Reading a nanobody interface, one candidate at a time

The target is an Lrp/AsnC family transcriptional regulator from Actinomycetota, possibly a single domain of it.

Target sequence: MVRAYVLIKVESGRTRDIIELLRELPTVERADSVTGPIDIIALVNADDPRALADLIFRSVQTMQGVKETDTRIVVDG

Starting nanobody, numbered sequentially like the target: EVQLLESGGGLVQAGDSLRLSCAASGRTSSLRTMGWFRQAPGKEREFVAAIHLRVNYTYYADSVKGRFTISRDNAKNTVYLQMNSLKPEDTAIYYCAADTSRDVLFFPSEDEYDYWGQGTQVTVSS

This is the structural model for those sequences.
Amino acid sequence: MVRAYVLIKVESGRTRDIIELLRELPTVERADSVTGPIDIIALVNADDPRALADLIFRSVQTMQGVKETDTRIVVDG
Amino acid sequence: EVQLLESGGGLVQAGDSLRLSCAASGRTSSLRTMGWFRQAPGKEREFVAAIHLRVNYTYYADSVKGRFTISRDNAKNTVYLQMNSLKPEDTAIYYCAADTSRDVLFFPSEDEYDYWGQGTQVTVSS
Repeated sequence: MVRAYVLIKVESGRTRDIIELLRELPTVERADSVTGPIDIIALVNADDPRALADLIFRSVQTMQGVKETDTRIVVDG
Repeated sequence: EVQLLESGGGLVQAGDSLRLSCAASGRTSSLRTMGWFRQAPGKEREFVAAIHLRVNYTYYADSVKGRFTISRDNAKNTVYLQMNSLKPEDTAIYYCAADTSRDVLFFPSEDEYDYWGQGTQVTVSS
């Protein structure tokens, strides 16, 4: 089980619909809109590192409106 | 099993509008995404637009963004494609597609869609 925070920048006006889409994924525990230079922080749980990579590269990064992602794997949580 | 039935195609003039409908029937409770693809004569089928059926999320091909709008009627298990400012290059057979996957979402790939309609012809003349 791999746990990570995914820091997401989105296009203006796309924060709400991207949060709602993220929350539909079984690997996403929560997704929140936050202040500062990052728009969304998602907490994700994947079965293994390949499943995490699939979530990030196939689903999150390909969502229309997502500009950048930065993934921080939990080391001690 | 899910069945998809497209309607609303036809012959129109450039600049006109047209609305396509796709009605889903059968085991529709498992559907997560519906979308539209199109295939012009002699070309490969290409993605047009998709909508998530549980949340307010839409996805558009660059070639139709701003002109086409995908929407849904949850009460009728029906998805619509409103096509405005039609151009001759929009001429194609338009296919409705549907997917049940929850794990990975990649809307533009036809390989992600398990169910397909028979298609409806849209012809846009100059």

Every structure and every effect on binding here is a computational prediction, not a measurement.

Would the binder bind better or worse with T to L at position 58, F to H at 107 and E to Y at 112? Prediction: much worse. In the starting design, our first incumbent, the CDR3 loop rests F107 on target L21 and pairs E112 with target R58, while T58 in CDR2 grazes the surface. The candidate finds no reliable pose, plausibly because it gives up both a hydrophobic contact and a salt bridge.

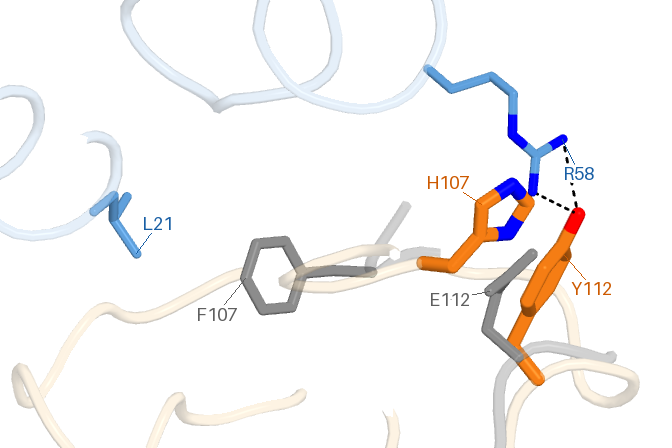
Binder E to Y at 112 and F to H at 107 near target L21 and R58, with old side chains gray, new ones orange and target residues blue. In every panel, a dashed line is a polar contact in that particular model; the text follows the consensus of the predictions, so the two can differ.

Do Y to D at position 59, V to K at 104 and F to M at 107 hurt binding? Prediction: no, it is essentially unchanged. The binder sits differently, losing the contacts of Y59 with target Q64 and F107 with target L21. Its new K104 lies against target P26 and hydrogen-bonds to the backbone of target V28, which may compensate. The incumbent stays.

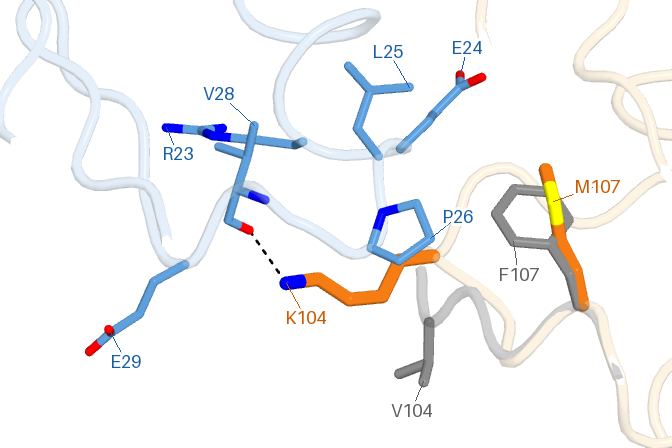
V to K at 104 and F to M at 107 near target P26 and V28, with the old binder overlaid on the new pose.

Can you say whether R to N at position 54 and R to Y at 102 raise binding? Prediction: they don't; they lower it sharply. Both arginines only brush the area around target E24, yet no dependable pose forms without them. Positive charge near that acidic residue may matter even without close contact.

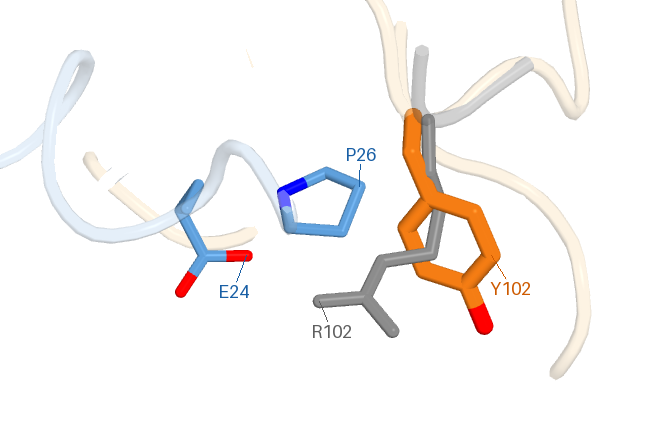
R to Y at 102, overlaid on the incumbent's pose near target E24 and P26.

Assuming a candidate with R to K at position 54 and L to F at 105 were built, would it beat the incumbent? Prediction: most likely, yes. Binder K54 keeps the charge and the light touch on target E24. F105 retains leucine's packing on target L21 and L25 and its backbone hydrogen bond to target S59, and also reaches E24. The broader ring probably covers this helix better, though the lysine may contribute. This becomes the incumbent.

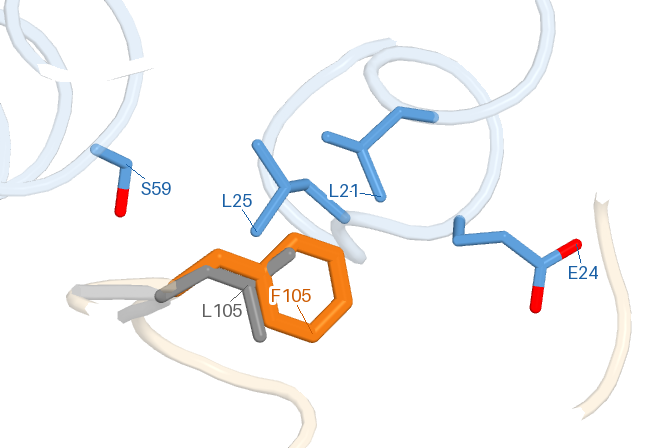
L to F at 105 beside target L21, E24, L25 and S59.

With L to I at position 31, Y to Q at 59 and D to F at 103, would the binder lose grip? Prediction: no, its grip stays about the same. Position 31, in CDR1, makes no lasting contact, and Q59 lies on target Q64 as the tyrosine does. Binder F103 gains packing on target P26, and binder N56 on target D17, but these bring no clear benefit. Nothing is carried forward.

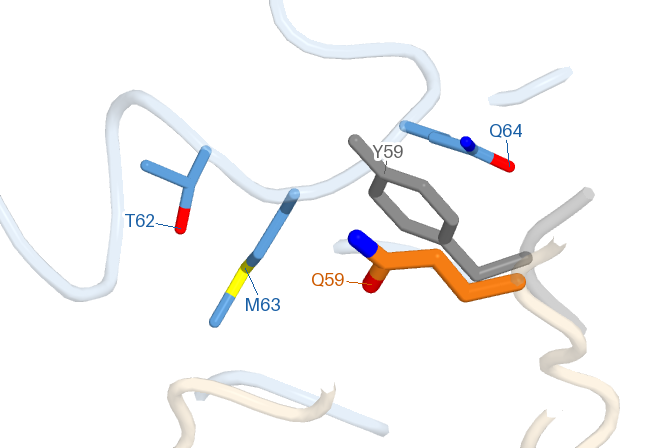
Y to Q at 59 beside target T62, M63 and Q64.

In the model, do T to V at position 33, R to A at 102 and F to I at 105 tighten or loosen the complex? Prediction: they loosen it. Binder A102 lacks the arginine's hydrogen bond to the backbone of target E24. I105 keeps target L25 and S59 but loses L21 and E24, suggesting that a short, branched side chain cannot span the patch. Position 33 has no steady contact either way.

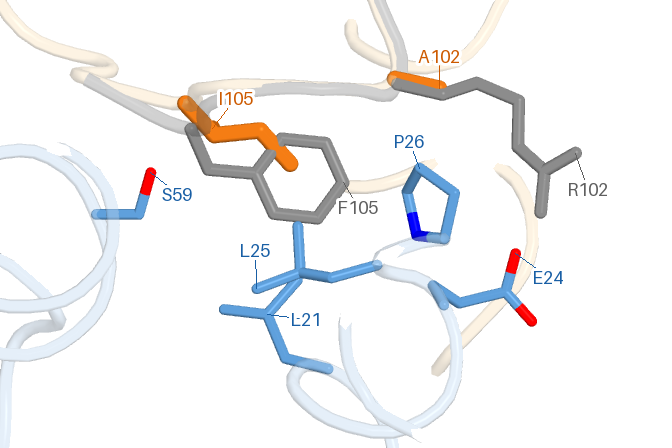
F to I at 105 and R to A at 102 near target L21, E24, L25, P26 and S59.

Would binding be better or worse after R to T at position 102, F to L at 105 and F to T at 106? Prediction: far worse. Binder 102 loses its hydrogen bond to target E24, and binder 105 loses both E24 and its bond to target S59. The small T106 no longer covers target T62. Leucine serves at 105 in the starting design, so the damage probably reflects several neighboring contacts weakening together.

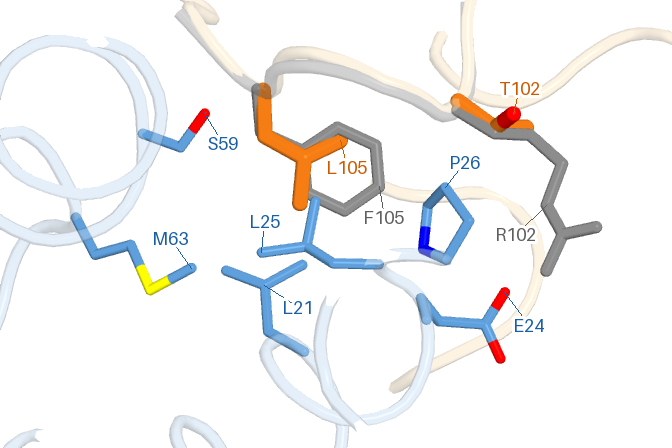
F to L at 105 and R to T at 102 near target L21, E24, L25 and S59.

Do K to D at position 54, Y to F at 57 and Y to I at 59 hurt binding? Prediction: yes, badly, and no convincing pose remains. Binder Y57 packs on target L21 and M63 and hydrogen-bonds to the backbone of target Q64, a bond that phenylalanine has no hydroxyl to make. Binder D54 could also repel target E24, and I59 changes the packing on Q64.

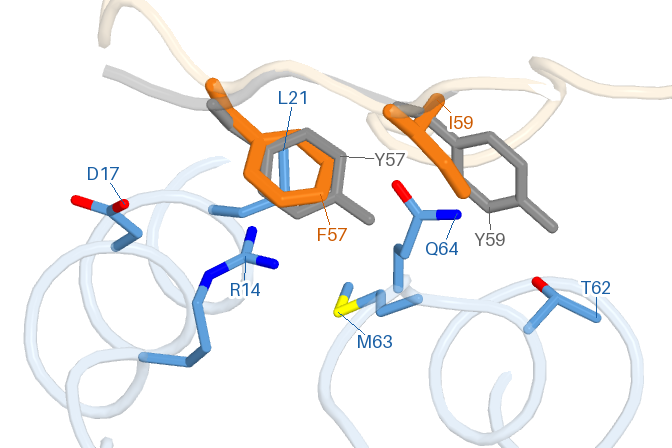
Y to F at 57 and Y to I at 59, overlaid on the incumbent's pose near target L21, M63 and Q64.

Do Y to Q at position 59, D to F at 103 and P to G at 108 raise binding? Prediction: they do. Binder Q59 stays on target Q64 and adds a hydrogen bond to the backbone of target T62, while F103 packs on target P26. These two substitutions bring no gain when accompanied by I31, so G108 may be the difference. It makes no steady contact, but replacing a rigid proline could let CDR3 settle. All three enter the incumbent.

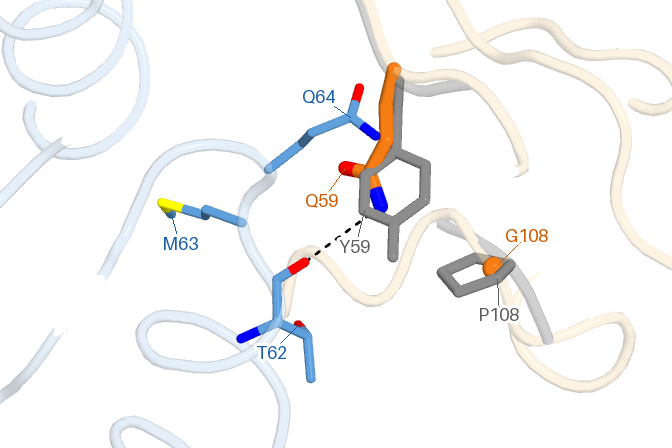
Y to Q at 59 and P to G at 108, with target T62, M63 and Q64.

If built, would a candidate with Y to L at position 57 and T to Q at 58 beat the incumbent? Prediction: probably not; it would fall far short. The model cannot place it with confidence. Leucine might still meet target L21, but it cannot reproduce the tyrosine's bond to target Q64. The longer glutamine may also fit poorly where threonine skims target R14.

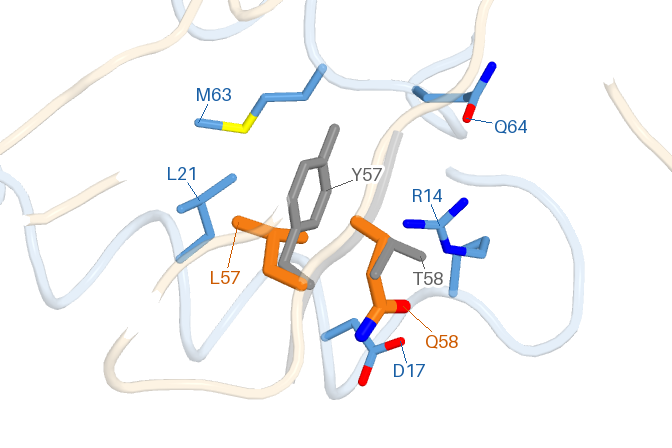
Y to L at 57 and T to Q at 58, overlaid on the incumbent's pose near target R14, L21 and Q64.

Would the binder lose grip with N to Y at position 56, R to H at 102 and E to Q at 112? Prediction: yes, its grip would loosen greatly, leaving no settled pose. Neutral Q112 cannot form the salt bridge with target R58. Binder R102, which lies on target P26, is also replaced, and a bulky ring arrives at 56 beside target D17. Any of these could be responsible.

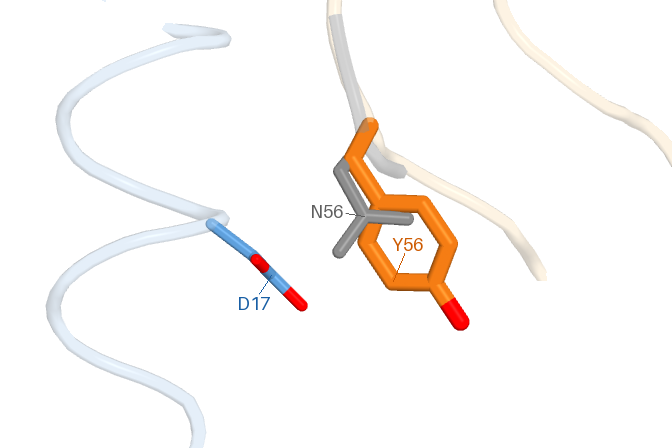
N to Y at 56, overlaid on the incumbent's pose beside target D17.

Do V to R at position 55 and V to F at 104 tighten or loosen the modelled complex? Prediction: they loosen it considerably. Binder R55 gains a salt bridge with target E24 but gives up the valine's packing on target E20 and L21. Binder F104 reaches target D54 and L55, and binder N56 meets target D17. The new contacts apparently cannot replace the fit of the two compact valines.

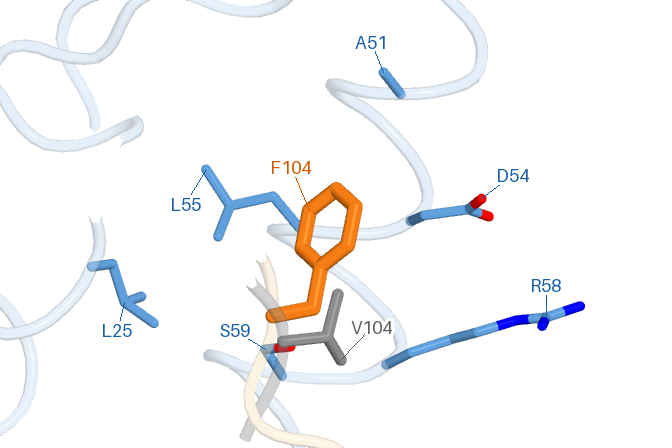
V to F at 104 among target L25, D54, L55, R58 and S59.

Is binding better or worse with F to M at position 103 and F to S at 105? Prediction: much worse, with no trustworthy pose. The incumbent's rings cover target P26 and the patch of L21, E24 and L25. Methionine is still hydrophobic, so the small, polar serine is the likelier culprit, though the two are not tested apart.

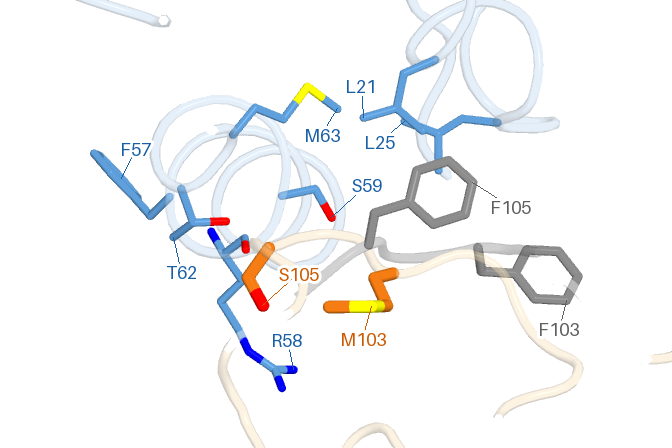
F to S at 105 and F to M at 103, overlaid on the incumbent's pose near target L21, L25 and S59.

Do Y to F at position 57, F to E at 106 and F to L at 107 hurt binding? Prediction: yes, severely. Binder F57 packs more widely but loses the hydrogen bond to target Q64. E106 gains a salt bridge with target R58, yet L107 leaves target L21, and the unchanged F105 loses target E24 and its bond to S59. Again, an added charge pair seems poor payment for disturbing the central contacts.

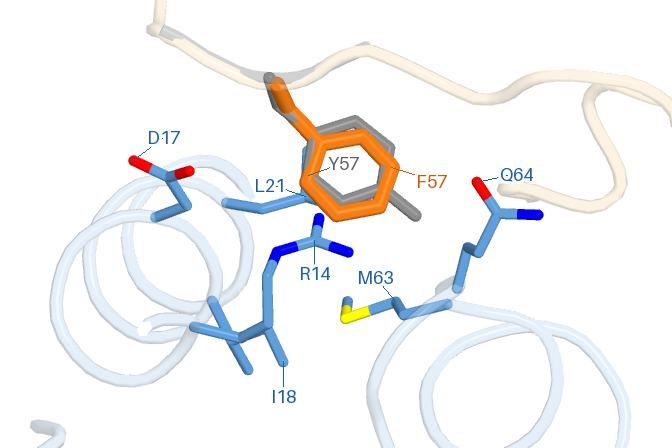
Y to F at 57 among target D17, L21, M63 and Q64.

Can you say whether L to I at position 31, R to V at 32 and N to G at 56 raise binding? Prediction: they do. None of the new residues holds a steady contact, and binder 56 gives up its light touch on target D17. However, binder Q59 gains a hydrogen bond to the backbone of target Q64. Glycine may let CDR2 seat more closely, but the contacts cannot assign the credit. This is the new incumbent.

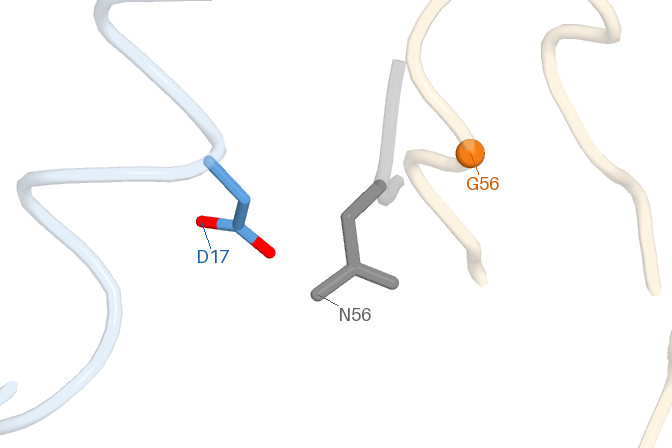
N to G at 56 beside target D17.

Would a candidate with Y to W at position 57, T to S at 58 and R to Y at 102 beat the incumbent? Prediction: probably not; it would fall far behind, without a reliable pose. Tryptophan may be too large for the place where binder Y57 meets target D17, L21 and Q64. Binder T58 now bonds to target R14 through its backbone, which serine could in principle preserve. The charge at 102 is lost too.

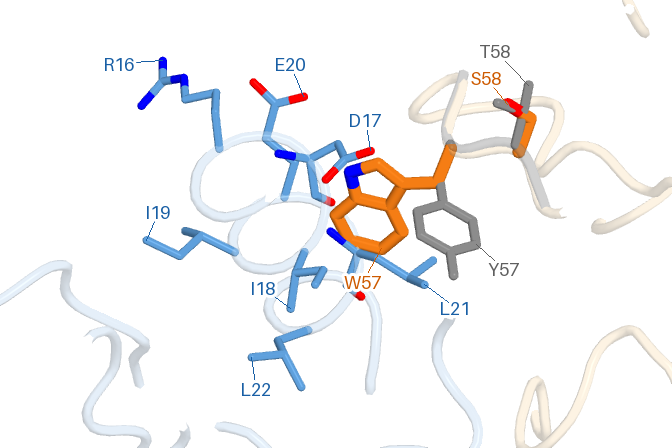
Y to W at 57 and T to S at 58, overlaid on the incumbent's pose near target D17, I18 and L21.

Would the binder lose grip with K to T at position 54, F to L at 105 and F to Y at 107? Prediction: yes, a great deal, and its placement becomes uncertain. Binder K54 now forms a salt bridge with target E24, which threonine cannot do. The other substitutions shrink one side chain on target L21 and add a hydroxyl to another, plausibly weakening the hydrophobic center.

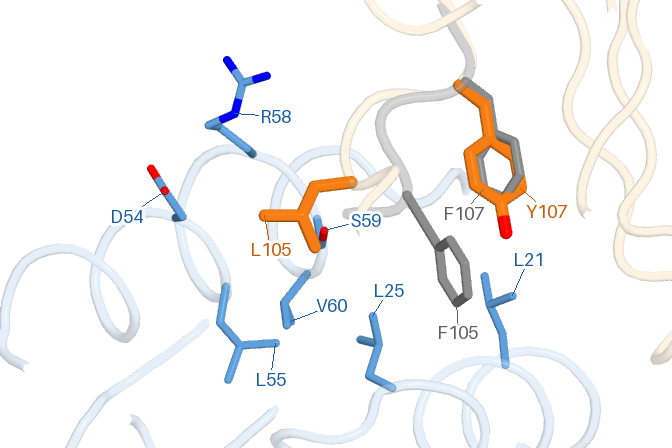
F to L at 105 and F to Y at 107, overlaid on the incumbent's pose near target L21, L25 and S59.

In the model, do K to N at position 54, Q to N at 59 and R to W at 102 tighten or loosen the complex? Prediction: they loosen it greatly, and no clear pose emerges. Both positive charges near target E24 disappear. Binder N59, one carbon shorter than glutamine, may also fail to reach the backbone of target T62 and Q64.

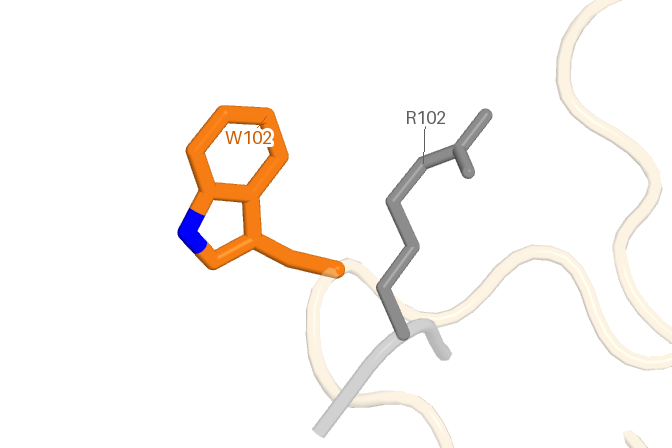
R to W at 102, overlaid on the incumbent's pose, with no target residue close enough to draw.

Would the binder fare better or worse with K to Y at position 54, T to E at 58 and R to F at 102? Prediction: far worse, again without a dependable pose. Binder E58 might seem a natural partner for target R14, but the existing bond there uses the binder's backbone. Meanwhile, two rings replace the positive charges near target E24, removing the salt bridge.

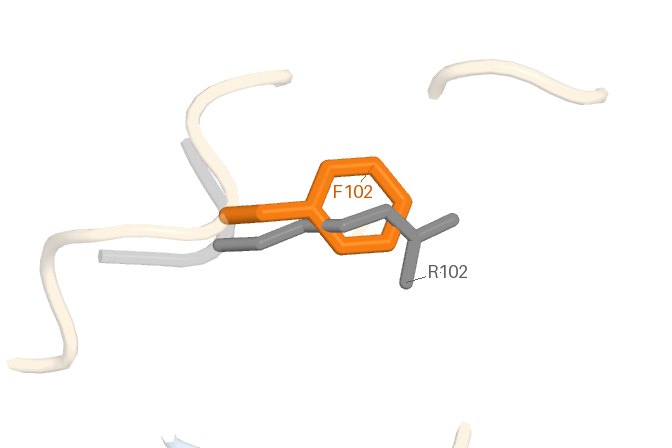
R to F at 102, overlaid on the incumbent's pose, with no target residue near enough to show.

The best design is therefore the last incumbent, which differs from the start by carrying I31, V32, K54, G56, Q59, F103, F105 and G108. It is predicted to bind far better than the starting nanobody, with a confidently modelled interface.

Final sequence: EVQLLESGGGLVQAGDSLRLSCAASGRTSSIVTMGWFRQAPGKEREFVAAIHLKVGYTQYADSVKGRFTISRDNAKNTVYLQMNSLKPEDTAIYYCAADTSRFVFFFGSEDEYDYWGQGTQVTVSS

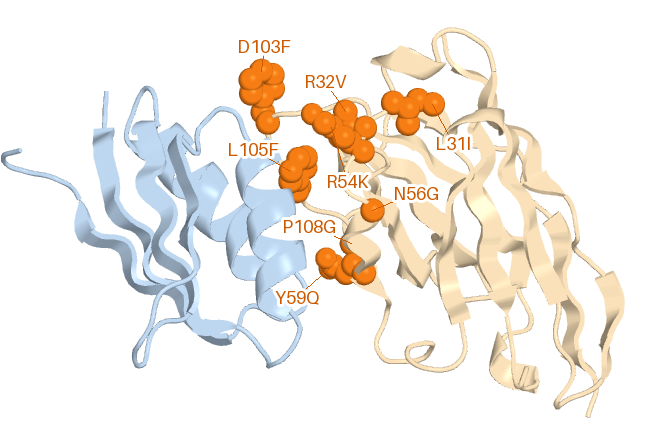
The whole final complex, with the target pale blue, the binder pale orange and the changed side chains as orange spheres.

What does this target want? The predictions favor close cover of the helix bearing target L21 and E24, along with neighboring L25 and P26. Binder H52, a compact V55, Y57 and phenylalanines at 103, 105 and 107 supply it, while F106 covers target T62. Hydrogen bonds secure the edge: binder Y57 and Q59 reach the backbone of target Q64, and Q59 also that of T62. The binder's own backbone bonds to target R14 at position 58, to Q64 at 60, and to S59 and T62 at 105.

The predictions also favor positive residues at binder 54 and 102 near target E24, and an acid at 112 opposite target R58. Glycines at 56 and 108 accompany gains, perhaps by easing the loops into place. They disfavor replacing Y57 or T58, shrinking F105 or F106, removing those charges, and trading packing for a new salt bridge. Because every candidate changes several residues, these preferences are inferences from combinations.